# A helical minibinder against a rhamnogalacturonan lyase domain

The starting design is a 75-residue minibinder whose three helices lie across several loops and a short strand of its target, a rhamnogalacturonan lyase domain-containing protein from unclassified Candidatus Omnitrophota. Every structure and binding effect described here is predicted by computation, not measured.

Target sequence: MKFYLCFVKVFIFGVMVFQPGTLLAQTVVQGQIQFDGTAPPVEKVEVKSDSATCGSVQQVQTLVLGKDHGIQDAVVKIVGATGELLPRTGKLDQKDCQFVPHVQVHPLGSTVEITSSDPVLHNSHGFYEDGSTAFNLAVPIVGMKVPAKLNKPGVIKLRCDAGHTWMSAYLVTSETPYFALTDQDGYFKIEGVPPGDYEIEIWQEWLGVHRESIHVDGEGTTVNITLKKS

Starting design: MLTEEEKKKERRKKLIERFFELYEEYFDKGFENFDEEDYKEFKKLMKFFEENPEELTDEFYEKVKELNKKLQKKL

Predicted structure:
Amino acid sequence: MKFYLCFVKVFIFGVMVFQPGTLLAQTVVQGQIQFDGTAPPVEKVEVKSDSATCGSVQQVQTLVLGKDHGIQDAVVKIVGATGELLPRTGKLDQKDCQFVPHVQVHPLGSTVEITSSDPVLHNSHGFYEDGSTAFNLAVPIVGMKVPAKLNKPGVIKLRCDAGHTWMSAYLVTSETPYFALTDQDGYFKIEGVPPGDYEIEIWQEWLGVHRESIHVDGEGTTVNITLKKS
Amino acid sequence: MLTEEEKKKERRKKLIERFFELYEEYFDKGFENFDEEDYKEFKKLMKFFEENPEELTDEFYEKVKELNKKLQKKL
Repeated sequence: MKFYLCFVKVFIFGVMVFQPGTLLAQTVVQGQIQFDGTAPPVEKVEVKSDSATCGSVQQVQTLVLGKDHGIQDAVVKIVGATGELLPRTGKLDQKDCQFVPHVQVHPLGSTVEITSSDPVLHNSHGFYEDGSTAFNLAVPIVGMKVPAKLNKPGVIKLRCDAGHTWMSAYLVTSETPYFALTDQDGYFKIEGVPPGDYEIEIWQEWLGVHRESIHVDGEGTTVNITLKKS
Repeated sequence: MLTEEEKKKERRKKLIERFFELYEEYFDKGFENFDEEDYKEFKKLMKFFEENPEELTDEFYEKVKELNKKLQKKL
């Protein structure tokens, strides 16, 4: 009787703490990441080798903005929130002498299958933030799959050593399951976040890391953040 | 005394060996020092394997694994 009455008092909005249904109550953290400032210009790079495949000029763009100066390809994480990591298989291609996609984020323990669509020499040389080599993988034939393991949290920067100096990509490994990549207009959505107080972390290749405190409630949370080059 | 099938297998083995020999030369010498005629040959072999996917045998994939193992080690 007393135990049952305690459940009723906690059950004001139909959520019972001891029921699996309370673990199914999900909150959403979503919003837009915007840039306040002047984006670096698109850099044009002369192709000196393999121009038949790569063209004569390639472009480098380290900050891509969309609607309302939304930041494309920013990685948003909820830091300090615990949950089950579900490793997965990502894909990275080398096509028209570019790494595709430019940024991807996966849970710790994931694998990225590296391929090539180009009939020229490519390699995927990955570097941790301290400059040490994470991996260096040859993908010698179109359509072949070569796995790269994401076994350490953080950012791996990719480059190609075959004179293709414009080629770069980023593999981001998340230690939490609560992450998203912003779309072309800087919007993100992270589902299943437990209510609580956390840090939201935003990484972007040119802007670096931004962190701030957030409070996630049971009704869902909107977080709009404007970044500046410091 | 080699049959036609054995001759094809031997030619395939030699092409795979030559392809990876050129690939290792690239990683040993770097892009700036890679011989231009060797790179032309390398690209011809890339095109051959792309056009003849039946030539991508278990031996070919084992060579990729061996190459990538060497690349993880600093020379």

Aromatic side chains from helix 1 cover the target's L121, P140 and A162. Helix 2 runs from target D50 past P119 to V142, and helix 3 follows the target from M144 back to N136. Each mutant is made from the incumbent, the best design so far, and compared with it. Swaps always name binder residues.

## Around target D50, P119 and M144

Y26 rests on target L121 and A162, Y39 hydrogen-bonds to target D50 and the backbone of L121, and M46 lies against target P119 and V120. What does Y26H+Y39N+M46F do?

Result: The mutant scores below the starting design. F46 reaches further along the target, to P140, I141 and V142, but H26 has no lasting contact and N39 keeps only the bond to target D50. Binder F31 and F34 now meet target L121. Losing the tyrosines may cost more than the new contacts repay, although F46 could itself be a burden.

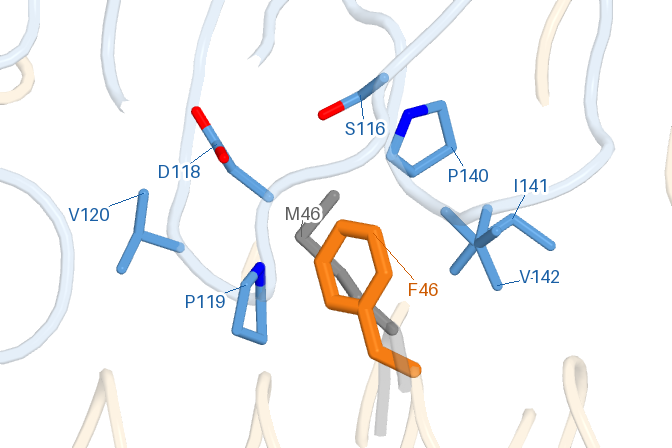
M46F beside target P119, P140 and V142, with the old side chain gray, the new one orange and target residues blue. Each close-up shows one of several predicted models, with close polar atoms joined by dashes; only those that persist from model to model count as bonds in the text.

Y39 and F42 both touch target L121, while V64 sits against target P140 and M144. How does Y39R+F42R+V64K fare?

Result: It is predicted to bind far worse, and no reliable placement emerges. Putting positive charges against mostly nonpolar surface is a plausible cause.

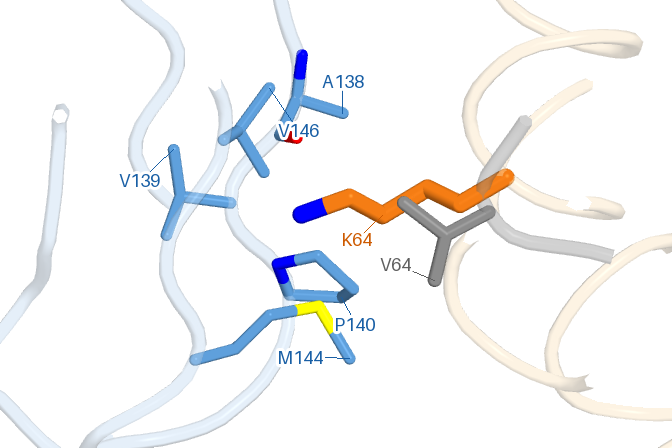
V64K near target A138, P140 and M144.

M1 makes no regular contact, M46 touches target P119 and V120, and Q72 grazes the target strand from A134 to N136. What comes of M1V+M46F+Q72E?

Result: This one scores below the incumbent, with an uncertain pose. M46F is a suspect, having appeared in an earlier loss, but the new charge beside the strand may also matter.

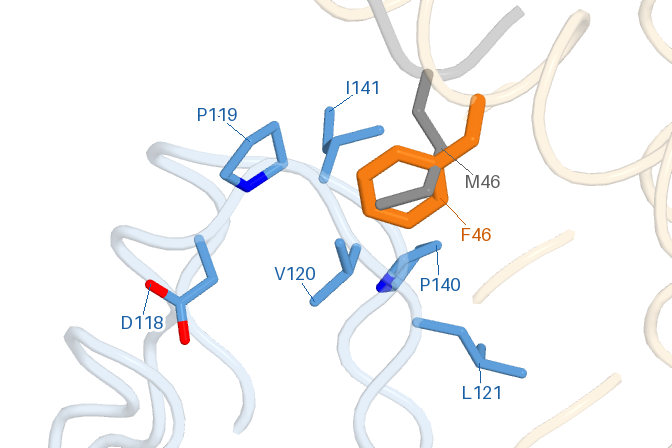
M46F among target P119, V120 and P140.

Y61 leans on target M144. What happens when Y61F removes its hydroxyl?

Result: The mutant scores about level with the incumbent and is not adopted. F61 still meets target M144, suggesting that the ring supplies this contact and the hydroxyl adds little.

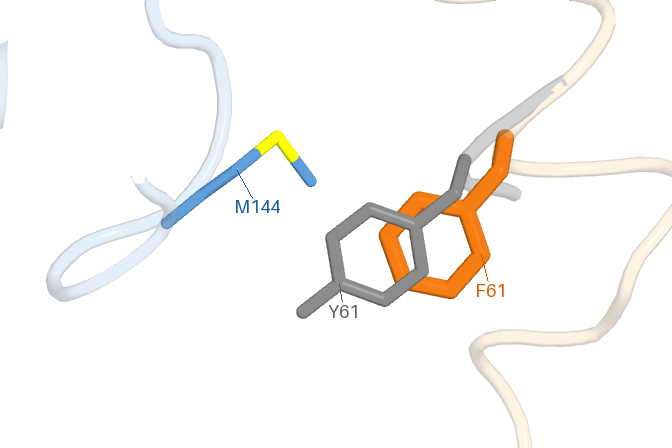
Y61F next to target M144.

F31 covers target S49, A162 and G163, Y39 links target D50 and L121, and F60 lies on target I141 and M144. Where does F31D+Y39R+F60Y land?

Result: It scores far below the incumbent and cannot be placed with confidence. Y39R is common to both large losses so far, though all three swaps make a contact more polar and could share the blame.

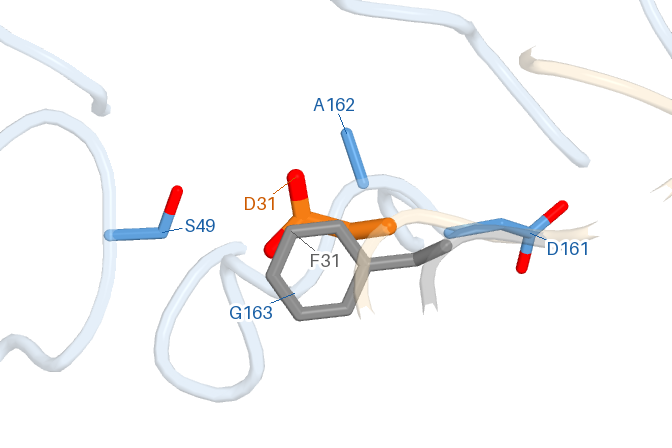
F31D near target S49, A162 and G163.

## Target A138 and the neighbouring nonpolar surface

Y39 hydrogen-bonds to target D50, and K43 forms a salt bridge with it. N68 touches target L137 and hydrogen-bonds to the backbone of A138. What follows from Y39M+K43I+N68T?

Result: Predicted binding is far worse, and the pose is unresolved. Methionine and isoleucine cannot replace the polar partners of target D50, and threonine may be too short to reach the backbone.

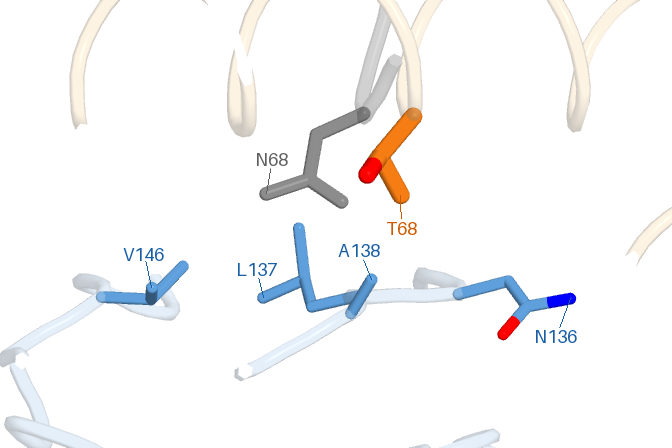
N68T beside target L137 and A138.

Leucine is close to asparagine in size. How does N68L alone do at the contact with target L137 and A138?

Result: It scores below the incumbent, without a dependable pose. Leucine's side chain cannot hydrogen-bond, so it probably leaves a polar backbone group of the target without a partner.

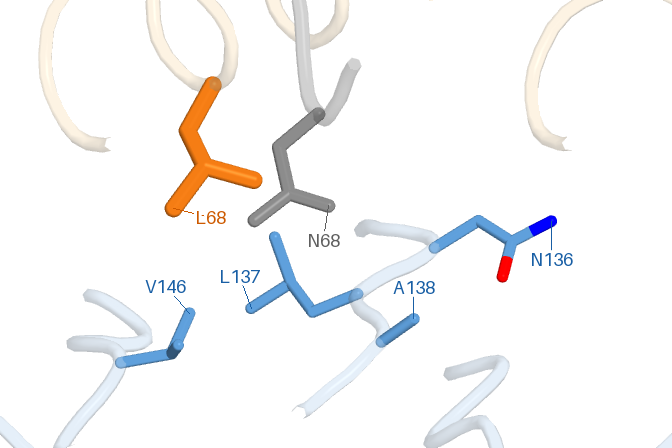
N68L beside target N136, L137 and A138.

Y23 spans target L121, A138 and P140, F31 covers target S49, A162 and G163, and F42 touches target L121. What is the effect of Y23M+F31R+F42G?

Result: Predicted binding is about the same, and the incumbent stays. M23 keeps target L121 and P140, R31 only brushes target S49, and G42 holds no contact. Y39 also loses its bond to the target backbone. These rings appear replaceable, perhaps because methionine preserves the central packing, though opposing effects could be cancelling.

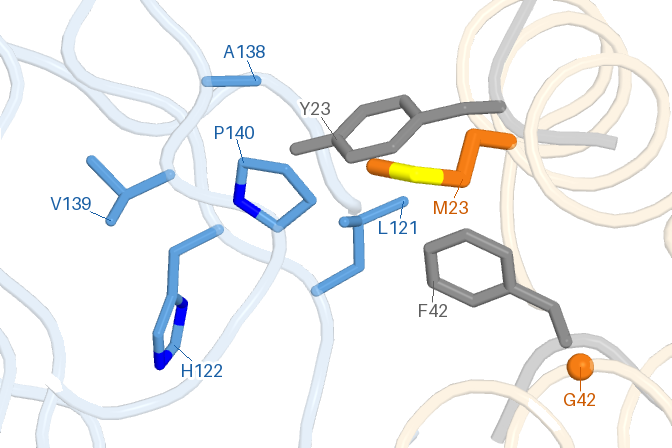
Y23M+F42G around target L121, A138 and P140.

V64 nestles against target P140 and M144. What does V64K do by itself?

Result: The mutant scores far below the incumbent, and its placement is uncertain. The likely trouble is burying a long, charged side chain where a small nonpolar one fitted. This swap alone could account for the loss with Y39R+F42R+V64K.

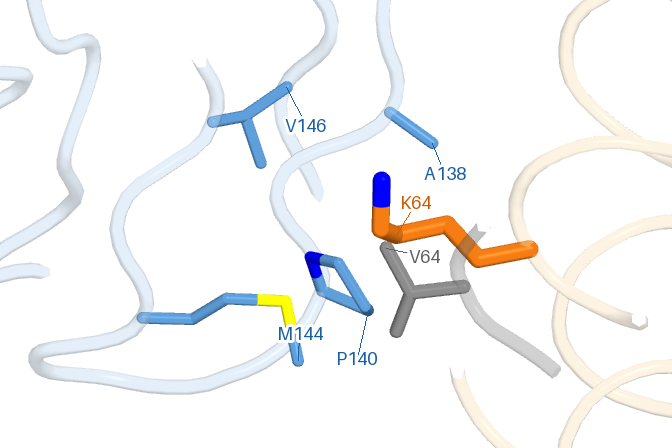
V64K among target P140, M144 and V146.

K43 pairs with target D50, M46 meets target P119 and V120, and F60 covers target I141 and M144. What about K43R+M46F+F60S?

Result: It is predicted to bind worse, with no trustworthy structure to inspect. Arginine keeps the charge, so suspicion falls on the nonpolar bulk lost at position 60 and once more on M46F, though neither is isolated.

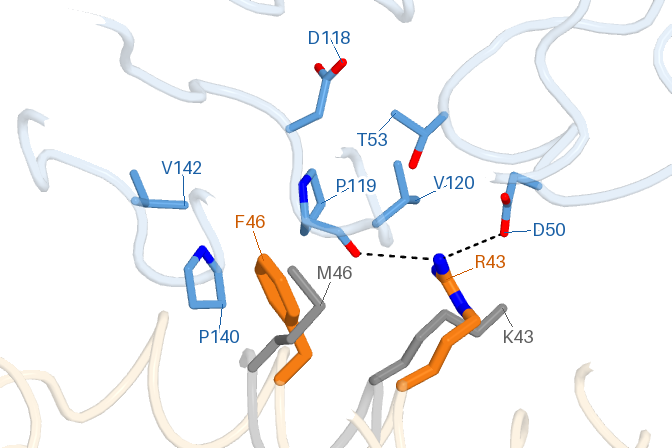
K43R+M46F near target D50, P119 and V120.

N68 lies against target L137 and bonds to the backbone of A138. How does N68W compare?

Result: Tryptophan scores far below asparagine, and no clear pose is found. The drop exceeds that for leucine, plausibly because the large ring adds crowding to the loss of the amide.

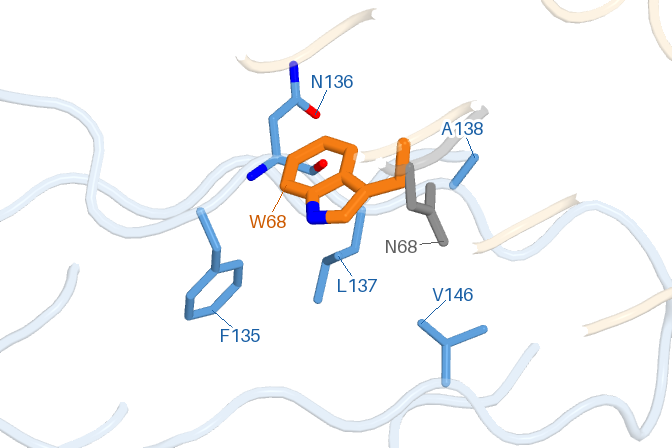
N68W near target L137, A138 and V146.

F19 rests on target P140 and I141, F31 on target S49, A162 and G163, and N68 bonds to target A138. What does F19M+F31S+N68Q bring?

Result: The mutant roughly ties with the incumbent, which is retained. M19 keeps the old contacts, S31 only skims target A162 and G163, and Q68 preserves both the packing on target L137 and the backbone bond. Beside the threonine, leucine and tryptophan mutants, this suggests that the amide is what matters at position 68.

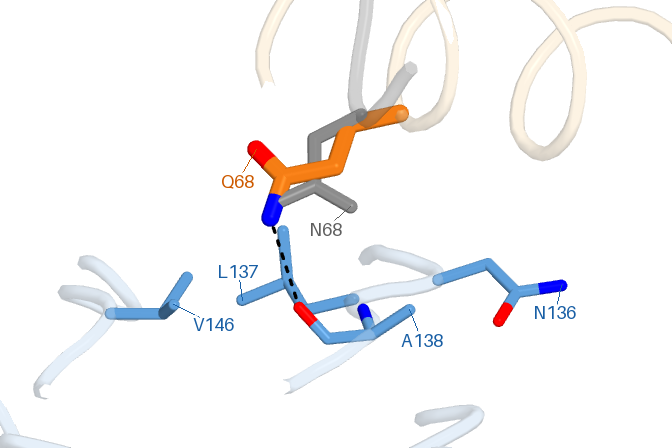
N68Q beside target L137 and A138.

## The target's P140 loop and N136 strand

M46 sits against target P119 and V120, while K65 and K74 have no lasting contact with the target. Where does M46K+K65E+K74R fall?

Result: It scores far above the starting design and becomes the incumbent, carrying all three swaps forward. K46 still touches target P119 and now hydrogen-bonds to the backbone of D118 and P140. Binder E50 gains contact with target I141 and a bond to the backbone of V142, while binder F49 leaves I141.

Lysine probably suits this site because its carbon chain can lie along proline while its amino group reaches backbone carbonyls, which methionine and phenylalanine cannot bond to. That makes M46K the likeliest contributor, though it is not tested alone.

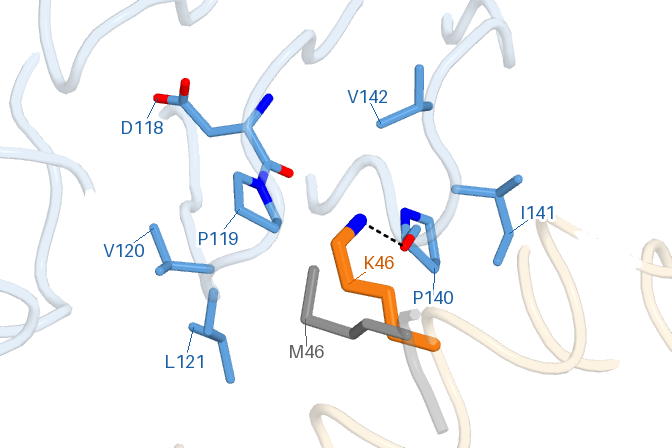
M46K among target D118, P119 and P140.

In the new incumbent, Q72 lies against target F135 and hydrogen-bonds to the backbone of N136. What does Q72T change?

Result: The mutant is predicted to bind better and takes over as incumbent. T72 makes the same contacts, so they do not explain the gain. A shorter side chain may give up less freedom in forming the same bond.

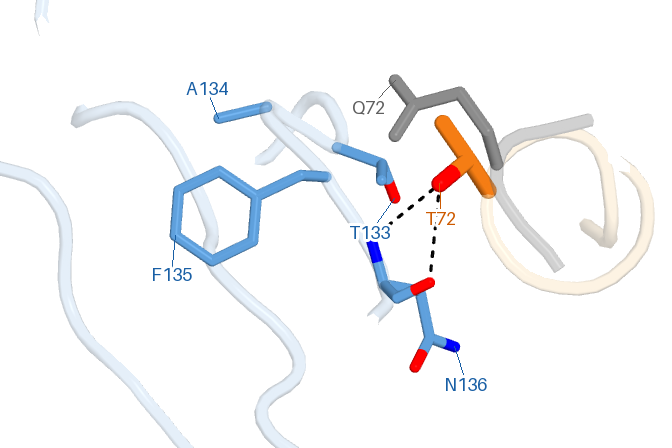
Q72T beside target F135 and N136.

K46 now touches target P119 and bonds to the backbone of P140, Y61 leans on target M144, and L67 grazes target A138. How does K46T+Y61T+L67R do?

Result: It scores far below the incumbent, with no reliable pose. Threonine probably cannot reach the backbone as lysine does, but the lost ring at 61 and the new charge at 67 may also contribute.

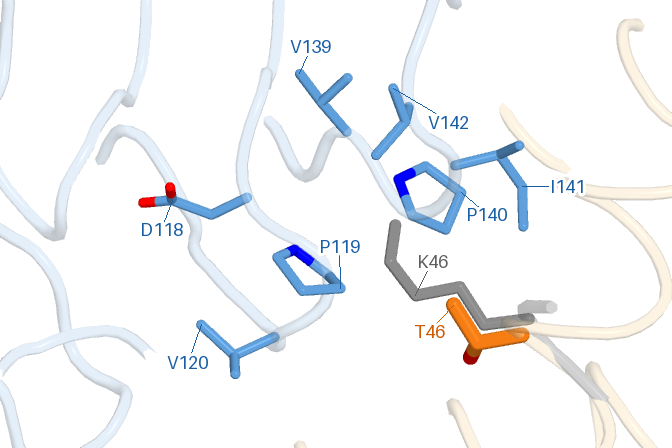
K46T near target D118, P119 and P140.

F42 touches target L121, and F60 covers target I141 and M144. Binder E50 lies along target I141 and V142, bonding to the latter's backbone. What comes of F42Q+E50V+F60I?

Result: The mutant is predicted to bind far worse. Q42 still meets target L121, but V50 keeps only its packing on target V142, and I60 scarcely reaches its old partners. K46 loses its bond to target P140, although binder F49 regains I141. A loosened hold on this loop is the likely cause.

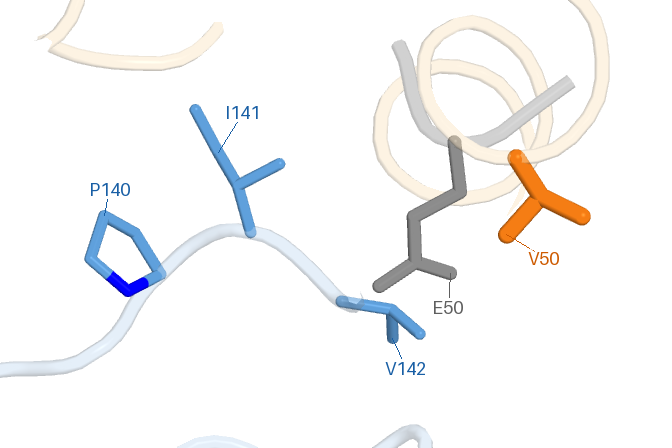
E50V beside target P140, I141 and V142.

L71 rests against target N136. What does L71R do there?

Result: Arginine scores far below leucine, although it still touches target N136. Elsewhere, F31 shifts from target G163 to S49, and Y39 loses its bond to the backbone of target L121. That bond was lost earlier with no net penalty, so the contacts explain little. A charge may be costly in a partly covered spot.

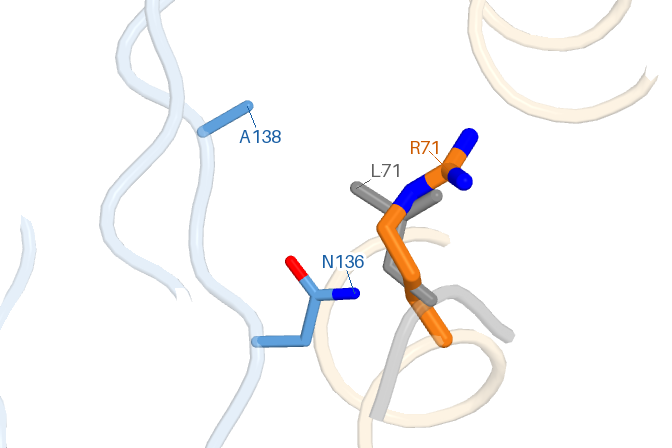
L71R near target N136 and A138.

Y39 bonds to target D50 and L121, K43 now only brushes target P119, and binder E50 holds target I141 and V142. What is the effect of Y39I+K43N+E50G?

Result: The mutant scores far below the incumbent. I39 makes no stable contact, N43 just reaches target D50, and G50 hardly meets target I141. K46 gains a bond to the backbone of target V120, apparently too little to offset the bonds lost at 39 and 50.

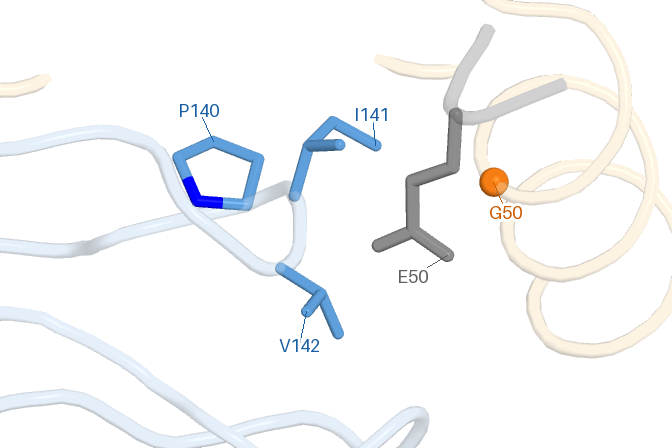
E50G beside target P140, I141 and V142.

## The whole interface

The best design is the start plus M46K+K65E+Q72T+K74R. It is predicted to bind far better than the starting design, and its interface is modelled with confidence.

Final design: MLTEEEKKKERRKKLIERFFELYEEYFDKGFENFDEEDYKEFKKLKKFFEENPEELTDEFYEKVEELNKKLTKRL

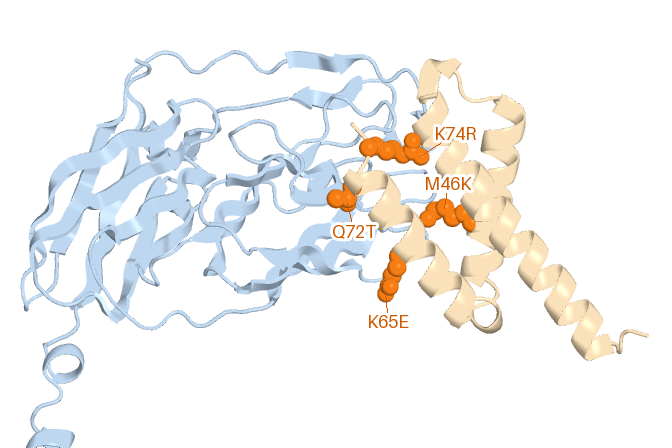
The final complex, with the target pale blue, the binder pale orange and the side chains of M46K+K65E+Q72T+K74R as orange spheres.

What does this target want from a binder? The predictions favor nonpolar cover over its L121, P140, I141 and M144, together with side chains that hydrogen-bond to its exposed backbone. On helix 2, that means lysine at 46 for target P140, glutamate at 50 for V142, and tyrosine at 39 for L121 and the side chain of D50, although the evidence for each comes from combined swaps. On helix 3, it means an amide at 68 for target A138 and threonine at 72 for N136, with nonpolar valine at 64 and leucine at 71. Phenylalanine at 60 also seems worth keeping.

Binder positions 19, 23, 31, 42 and 61 accept some changes with little predicted effect. The predictions disfavor positive charge at 64 or 71 and leucine or tryptophan at 68. With less certainty, they also argue against phenylalanine at 46 and against shortening the side chains at 39, 46 and 50 that reach the target's backbone.